The starting design is a 113-residue nanobody set against the strands and neighbouring loops of its target, a DUF1934 domain-containing protein from Shuttleworthia. All structures and binding outcomes here are computed, and none has been measured.

Target sequence: MPIAREAHIRILTKETLDGLVNESQSDYRGRLLERERSILLRYEDGPEGEEGPASTSIHIREGQAEIVRRGSVSNRLIYIPGEWTSCHYQTPMGILDLRVFTERFQFLKLSDRKMRLILSYQLELNGQEAGRRELSIEIVMR

Starting nanobody: DVQLVESGGGLVQPGGSLRLSCAASESPFFVLFDAWYRQGPGEQRELVAVIYVNGNIGYADSVKGRFTISRDNAKNMVYLLMSNLRPEDTAVYYCNRGQRGPWGQGTQVTVSS

Predicted structure:
């Protein structure tokens, strides 16, 4: 039976937009379920609201990641290296057409307790360039 | 954890102006926009203005032509310039970075003669 484990998740984000670079770090507590060919990571990243708590799920498979955000504004997006992928993204001001081109995907199990996911991608919103992001997601299990 | 600090509210006469500021310590994963919301007495929180990462801007109909949202990426700041204020603009104003983190404490704007 697969074992769900408590995890500390550290996300380093580098955003490049209009020639400016912004970097940030976010820390979360979540749970990780490891299966034979995939990993599911889930964490809450906001308090309960009218549509439930804000949460993020990351499903890592061979050669791709799917990231689902639920809350007052939500999306689901799959990241496949070398490909444009897209979703419709509801906001209070309407639906956005979000596209990403995934430049890099790297998933490493560094030890029995430590994993790292790196995603680099370009963004477009409604057909307009919206910058580039590089995510380094470090997962340390308890 | 995301920390959001709104400031710049106050008491102003109708027709006056205020500039609200929002400072954030983090740029959370999947942030696609920054937005200002407001909540009047006994009302639900409503969207006021949004600025997307590509620079596109949207406004609620009730504030178009009077309010201007902007962002300074180098300072990680979001602003709301409010002009020609009316009594119905009285509310607690909140910023939020794209579906992420808890709401801040907000900043009170009171428009009264």
């Amino acid at each position: 039976m697969p074992i769900a484990r408590e995890a500390h998740i550290r996300i380093l984000t580098k955003e490049t937009l209009d020639g400016l670079v912004n970097e940030s770090q976010s820390d979360y507590r979540g749970r990780l379920l490891e299966r034979e060919r995939s990993i599911l990571l889930r964490y809450e990243d906001g308090p309960e609201g009218e549509e439930g708590p804000a949460s993020t799920s990351i499903h890592i498979r061979e050669g791709q990641a799917e990231i689902v955000r639920r809350g007052s504004v939500s999306n689901r997006l799959i990241y496949i290296p070398g490909e444009w992928t897209s979703c419709h993204y509801q906001t209070p001001m309407g639906i956005l057409d979000l596209r990403v081109f995934t430049e890099r995907f790297q998933f490493l199990k560094l030890s029995d307790r430590k994993m790292r996911l790196i995603l680099s991608y370009q963004l477009e919103l409604n057909g307009q360039e919206a910058g580039r992001r590089e995510l380094s997601i470090e997962i340390v299990m308890r | 954890d995301v920390q959001l600090v709104e400031s710049g509210g106050g008491l102003v006469q109708p027709g006056g102006s205020l500039r609200l500021s929002c400072a954030a310590s983090e740029s959370p994963f999947f942030v696609l926009f920054d937005a200002w919301y407001r909540q009047g007495p006994g009302e639900q929180r409503e969207l006021v203005a949004v600025i997307y990462v590509n620079g596109n801007i949207g406004y609620a109909d009730s504030v178009k032509g009077r309010f201007t949202i902007s962002r300074d990426n180098a300072k990680n700041m979001v602003y709301l310039l409010m002009s020609n204020l009316r009594p119905e603009d009285t509310a607690v104003y909140y910023c939020n970075r794209g579906q992420r983190g808890p709401w801040g404490q907000g900043t009170q704007v009171t428009v009264s003669s």

Residues are numbered sequentially along each chain, without an antibody numbering scheme. All three binding loops reach the target. CDR1 lays Phe29, Leu32 and Phe33 against largely hydrophobic surfaces, CDR2 meets the target around Met93, Leu96 and Ala130, and CDR3 sits by the target's Asp45, Arg69 and Val73. Each variant is made from the best design so far and compared with it.

The first variant, p.Asn54Pro, changes a CDR2 asparagine that rests against the target's Leu125 and Ala130. The modelled interface deteriorates sharply, and no reliable binding pose emerges. Proline restricts the backbone and removes its amide hydrogen, which this loop may not tolerate.

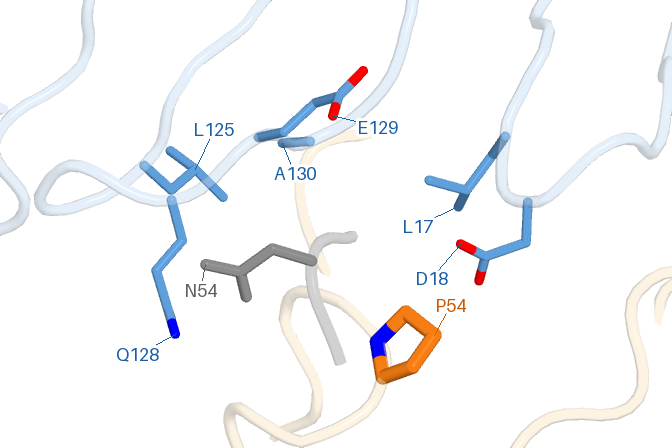
The p.Asn54Pro site, with the old side chain in gray, the new one in orange, and target residues including Leu125, Gln128 and Ala130 in blue. Each close-up shows one of several predicted models, with close polar atoms joined by dashes; the text follows the consensus of the predictions, so the two can differ.

With p.Asn54Leu, the same asparagine beside the target's Leu125 and Ala130 becomes a hydrophobic residue. The result is a large predicted loss, again without a dependable pose. Since leucine lacks proline's backbone restrictions, the two results together suggest that asparagine's small polar side chain, or its ease in forming turns, matters here.

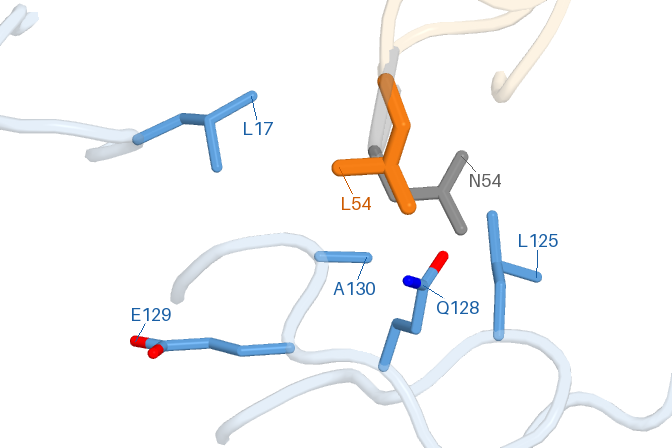
The p.Asn54Leu substitution beside the target's Leu17, Leu125 and Ala130.

Nearby, p.Tyr52Gly removes a CDR2 ring that touches the target's Leu96. This is predicted to impair binding severely, and the nanobody cannot be placed with confidence. Glycine probably leaves a gap while also loosening the loop.

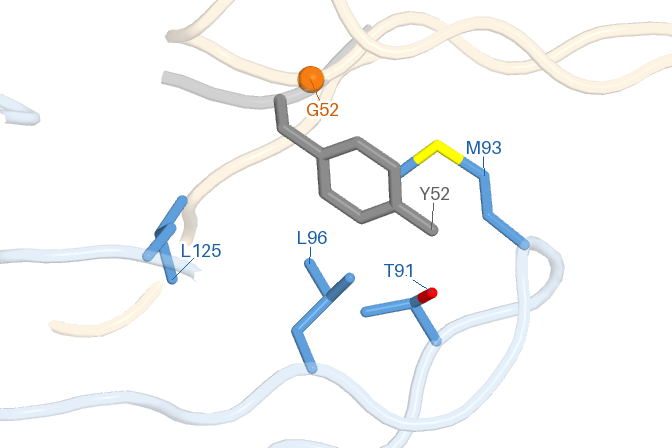
The p.Tyr52Gly site with target residues Thr91, Met93, Leu96 and Leu125.

In CDR3, p.Arg100Asn replaces an arginine that forms a salt bridge with the target's Asp45 and lies against its similarly charged Arg69. The modelled interface improves greatly, and the substitution is carried forward. Asn100 itself makes no consistent contact. Elsewhere, binder residues Phe30, Val50 and Gln99 gain packing against the target's Val73, Pro92 and Gln90, respectively, while Gln99 leaves Val73 and the binder's Val31 loses a backbone hydrogen bond to target Arg133. Removing a bulky positive group from beside another may let the whole nanobody settle, which seems to be worth more than the salt bridge.

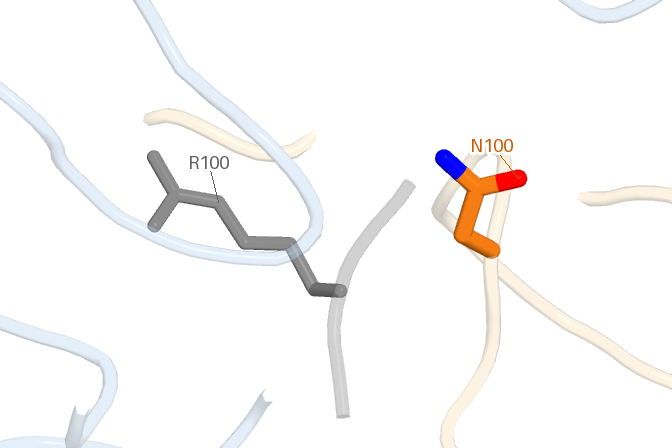
The p.Arg100Asn site, with no target residue near enough to be drawn.

On this new background, p.Phe33Pro changes a CDR1 ring lying against the target's Tyr89, Thr91 and Pro92. Affinity is expected to fall steeply. No trustworthy pose remains to inspect, so lost ring packing and a distorted backbone are both plausible causes.

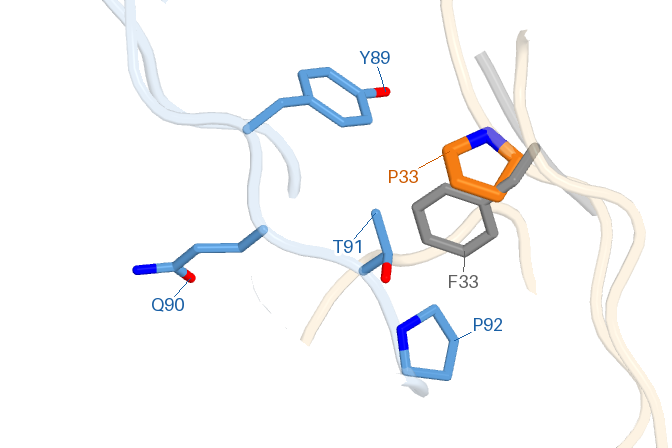
The p.Phe33Pro substitution alongside target residues Tyr89 through Pro92.

The substitution p.Gly98Lys adds a long, positive side chain at a CDR3 position that only grazes the target's Ser72 and Val73. It is predicted to impair binding. The lysine merely brushes the target's Asp45, Ala54 and Ser72, with no salt bridge, while the binder's Phe30 and Val50 lose their contacts with target Val73 and Pro92. The extra bulk appears to disturb the fit without adding much of its own.

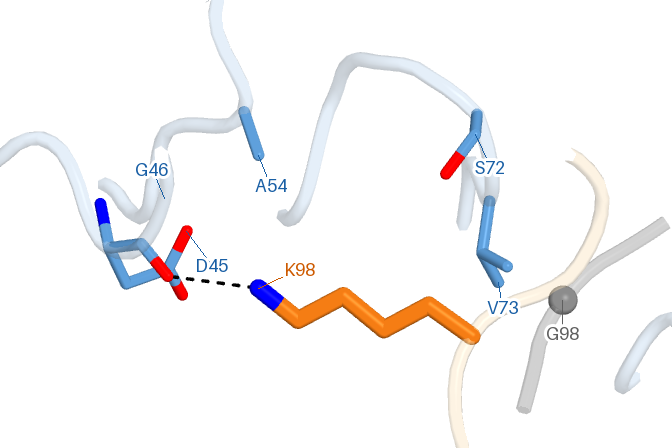
The p.Gly98Lys site near the target's Asp45, Ala54, Ser72 and Val73.

Back in CDR1, p.Phe29Leu shrinks a residue that nestles among the target's Ile11, Ile67 and Leu135 and makes a backbone hydrogen bond to its Arg133. A large predicted loss follows. Of those partners, leucine keeps only Leu135, and the neighbouring binder residue Phe30 trades the target's Asp45 and Val73 for Leu77. Leucine is probably too small to span this hydrophobic patch.

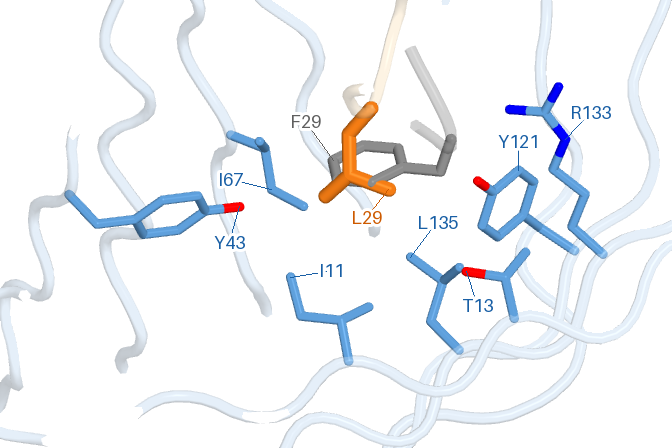
The p.Phe29Leu substitution among target residues including Ile11, Ile67, Arg133 and Leu135.

The variant p.Phe29Met offers a flexible chain in place of that ring on the target's Ile11, Ile67 and Leu135. The modelled interface deteriorates badly. Methionine reaches all three, plus target Ile137, but its backbone bond to Arg133 is absent, and the binder's Glu26 and Phe30 lose contacts. Taken with the leucine result, this suggests that the patch prefers a broad, rigid ring. Touching the same residues need not mean holding the loop in the same way.

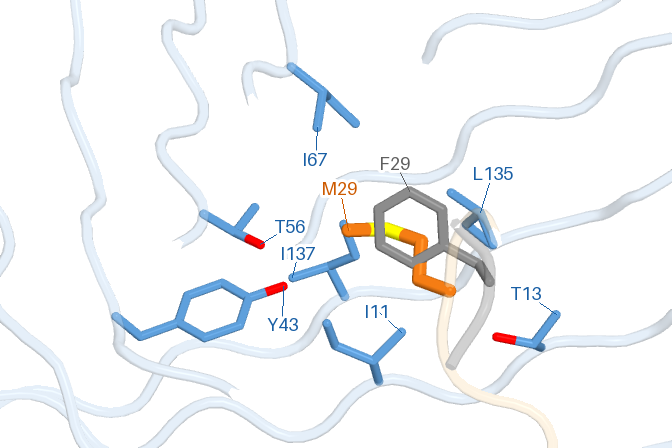
The p.Phe29Met site with the target's Ile11, Ile67, Leu135 and Ile137.

In p.Leu32Asp, an acid replaces a CDR1 leucine that contacts the target's Tyr89 and Leu98 and has a backbone hydrogen bond to Tyr89. This is expected to reduce affinity greatly, and no convincing pose is found. Burying a carboxylate among these nonpolar groups would probably cost it water contacts that the surface cannot replace.

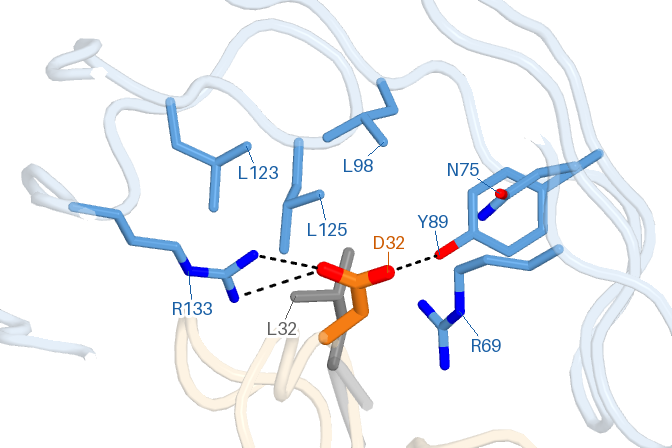
The p.Leu32Asp substitution amid target residues including Tyr89, Leu98 and Leu123.

At the start of CDR1, p.Glu26Leu replaces a glutamate that hydrogen-bonds to the target's Ser26. The outcome is a predicted loss. The pose shifts, with leucine lying against the target's Thr13, Glu15 and Ser24 and making a backbone hydrogen bond to Ser24. Several neighbours gain contacts, but the binder's Phe29 loses its bond to target Arg133, and its Phe30 leaves target Asp45 and Val73. The new arrangement apparently does not repay what it displaces.

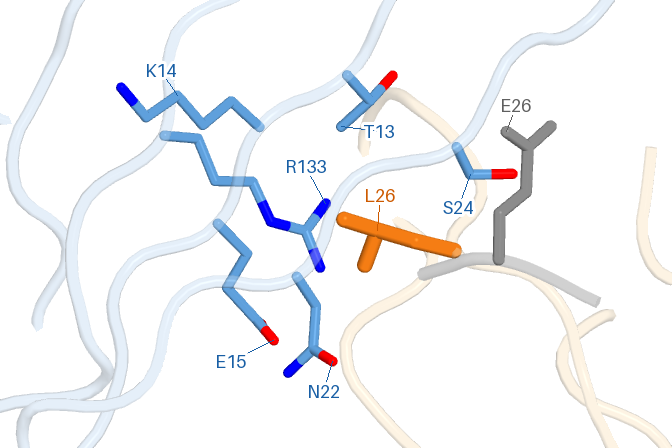
The p.Glu26Leu site beside the target's Thr13, Glu15 and Ser24.

With p.Phe33Ile, a branched hydrophobic residue takes the place of the ring on the target's Tyr89, Thr91 and Pro92. Binding is predicted to suffer heavily. Isoleucine retains Thr91 and Pro92 but misses Tyr89, and the binder's Tyr52 loses a hydrogen bond to target Thr91. The ring's reach seems to matter as well as its hydrophobicity.

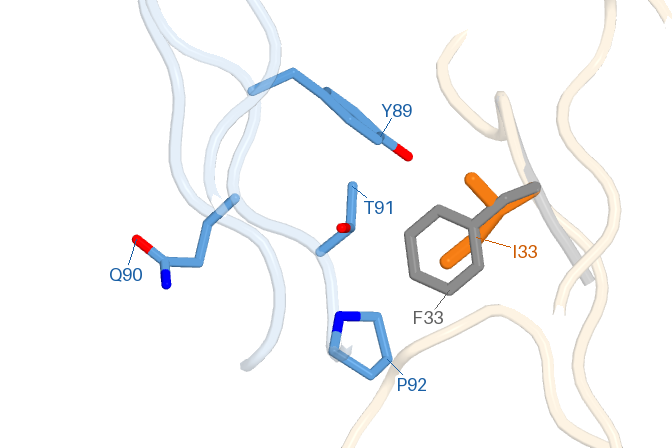
The p.Phe33Ile substitution with target residues Tyr89, Gln90, Thr91 and Pro92.

The variant p.Glu26Ile puts isoleucine where the binder's glutamate bonds to target Ser26. The modelled interface deteriorates. Isoleucine contacts the target's Thr13, Glu15 and Asn22, with a backbone hydrogen bond to Ser24, and the pose shifts with the same gains and losses elsewhere as for leucine. That agreement suggests the glutamate's polar contact helps keep CDR1 in register.

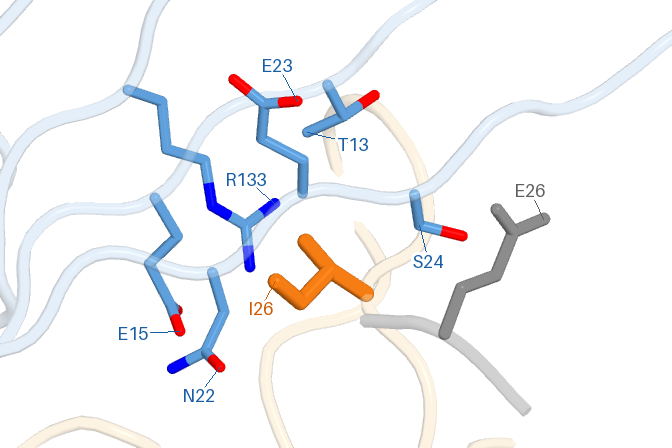
The p.Glu26Ile site near the target's Thr13, Glu15, Asn22 and Ser24.

The substitution p.Phe33Thr brings a small polar residue to the position touching the target's Tyr89, Thr91 and Pro92. The predicted loss is large, and the binding pose becomes uncertain. Proline, isoleucine and threonine differ chemically, but all lack a wide aromatic face, which is the likeliest shared explanation.

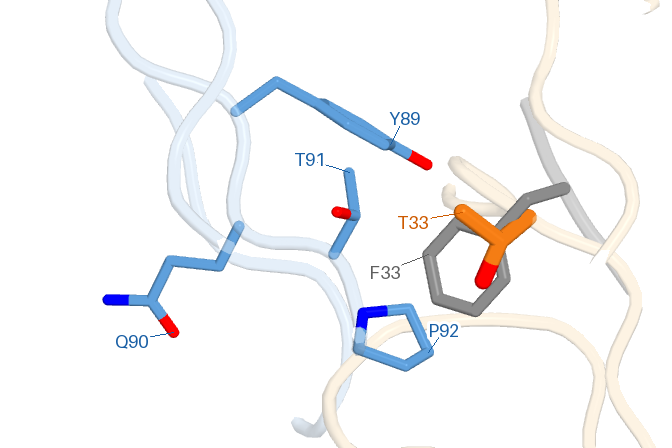
The p.Phe33Thr substitution next to the target segment from Tyr89 to Pro92.

In CDR3, p.Gln99Glu changes a glutamine that leans on the target's Gln90 and hydrogen-bonds to the backbone of its Thr91. Predicted binding is essentially unchanged, and the substitution is not kept. Glutamate still rests against Gln90 and now hydrogen-bonds to it, while the binder's Val50 loses contact with target Pro92. A similar shape and an exchanged hydrogen bond plausibly leave the balance even.

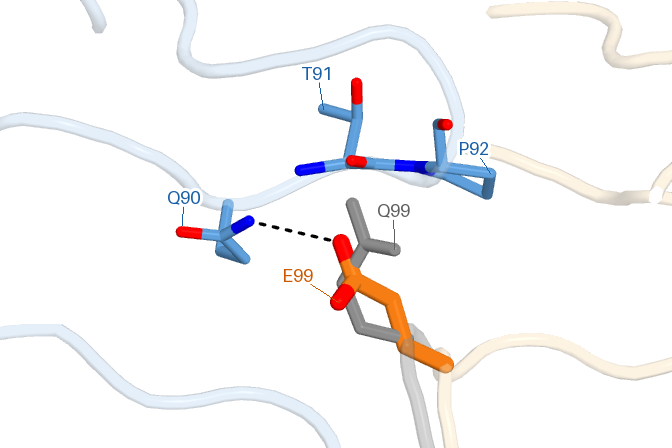
The p.Gln99Glu site with the target's Gln90, Thr91 and Pro92.

With p.Gln99Pro, proline replaces the same partner of the target's Gln90 and Thr91. This is predicted to impair binding strongly. Proline settles against target Tyr89, while the binder's Leu32 and Phe33 lose a backbone hydrogen bond and ring packing to that residue, respectively. The binder's Asn100 gains contacts along the target's Gly71 to Val73 loop, but these apparently cannot offset the disturbance to CDR1.

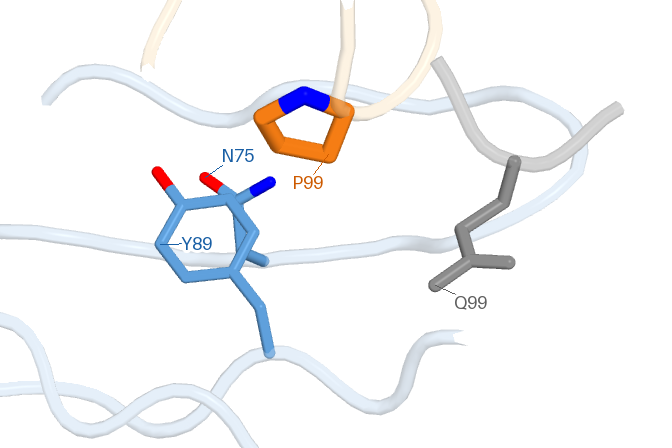
The p.Gln99Pro substitution beside target residues Asn75 and Tyr89.

The variant p.Ser27Asp adds a negative charge to a CDR1 position in only faint contact with the target's Ser24. It is expected to reduce affinity. Aspartate forms a salt bridge with target Arg69 in a shifted pose, where the binder's Pro28 gains contacts but its Glu26, Phe29 and Phe30 lose their links to target Ser26, Arg133 and Asp45. The charge pair may draw the loop out of a more favorable position.

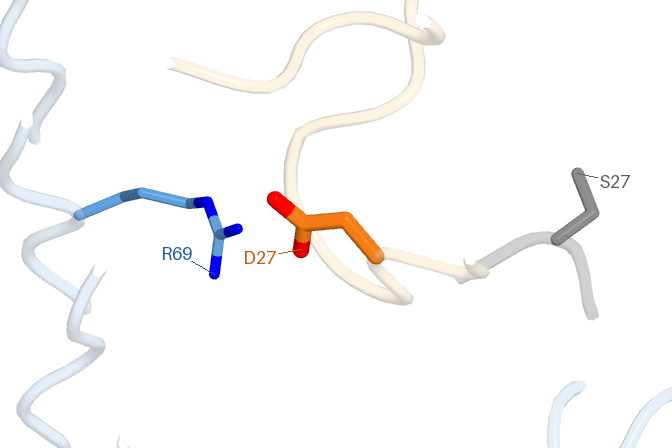
The p.Ser27Asp site with the target's Arg69.

In p.Gly101Ser, serine replaces a CDR3 glycine that makes a backbone hydrogen bond to the target's Ser72. This brings a predicted gain, and the substitution is kept. Serine loses that bond and only skims target Pro47, but the binder's Asn100 now sits against target Ala54 and Gly71, and its Glu26 adds packing against target Ser26. Meanwhile, the binder's Phe30 and Gln99 give up target Val73 and Gln90. The benefit is probably indirect, with the less flexible serine favoring a loop shape that brings its neighbour into contact.

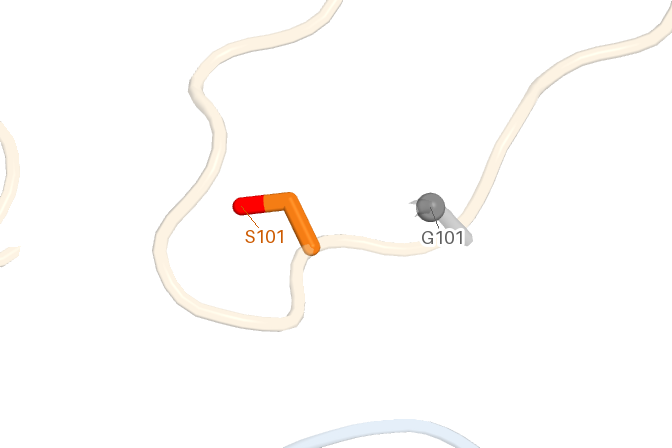
The p.Gly101Ser site, where no target residue lies close enough to be shown.

The best design overall is p.Arg100Asn/p.Gly101Ser, which has a confidently modelled interface and a large predicted gain over the start.

Final nanobody: DVQLVESGGGLVQPGGSLRLSCAASESPFFVLFDAWYRQGPGEQRELVAVIYVNGNIGYADSVKGRFTISRDNAKNMVYLLMSNLRPEDTAVYYCNRGQNSPWGQGTQVTVSS

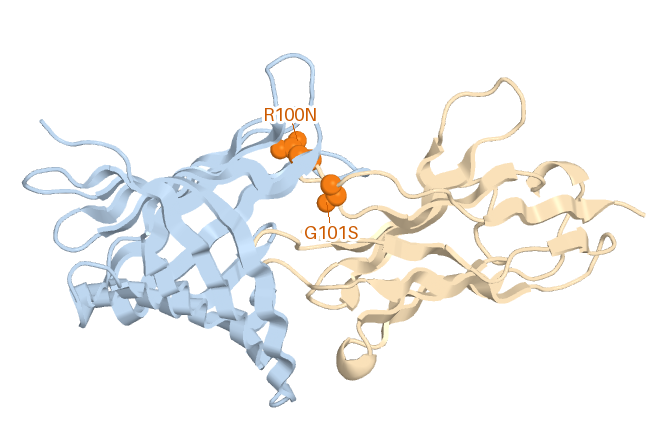
The whole final complex, with the target in pale blue, the nanobody in pale orange and the p.Arg100Asn/p.Gly101Ser side chains as orange spheres.

Against this target, the predictions favor a hydrophobic core with well-matched shapes. In the binder's CDR1, that means an aromatic ring at position 29 for the target's Ile11, Ile67 and Leu135, a nonpolar residue at 32 for its Tyr89 and Leu98, and another ring at 33 spanning its Tyr89, Thr91 and Pro92. In CDR2, they favor keeping Tyr52 against target Thr91 and Leu96, and Asn54 beside target Ala130, although few alternatives are tested at these positions.

Around that core, the predictions favor polar residues. The binder's Glu26 bonds to target Ser26, and position 99 accepts glutamine or glutamate, at least with glycine at 101. A compact, neutral Asn100 followed by Ser101 suits CDR3, and in the final model that asparagine hydrogen-bonds to the backbone of the target's Arg70, Ser72 and Val73. The changes to avoid in the binder are removing the rings at 29, 33 or 52, placing proline at 33, 54 or 99, making 26 or 54 hydrophobic, and introducing aspartate at 27 or 32 or lysine at 98. New contacts, even salt bridges, tend to be a poor trade in these models when they move CDR1 out of place.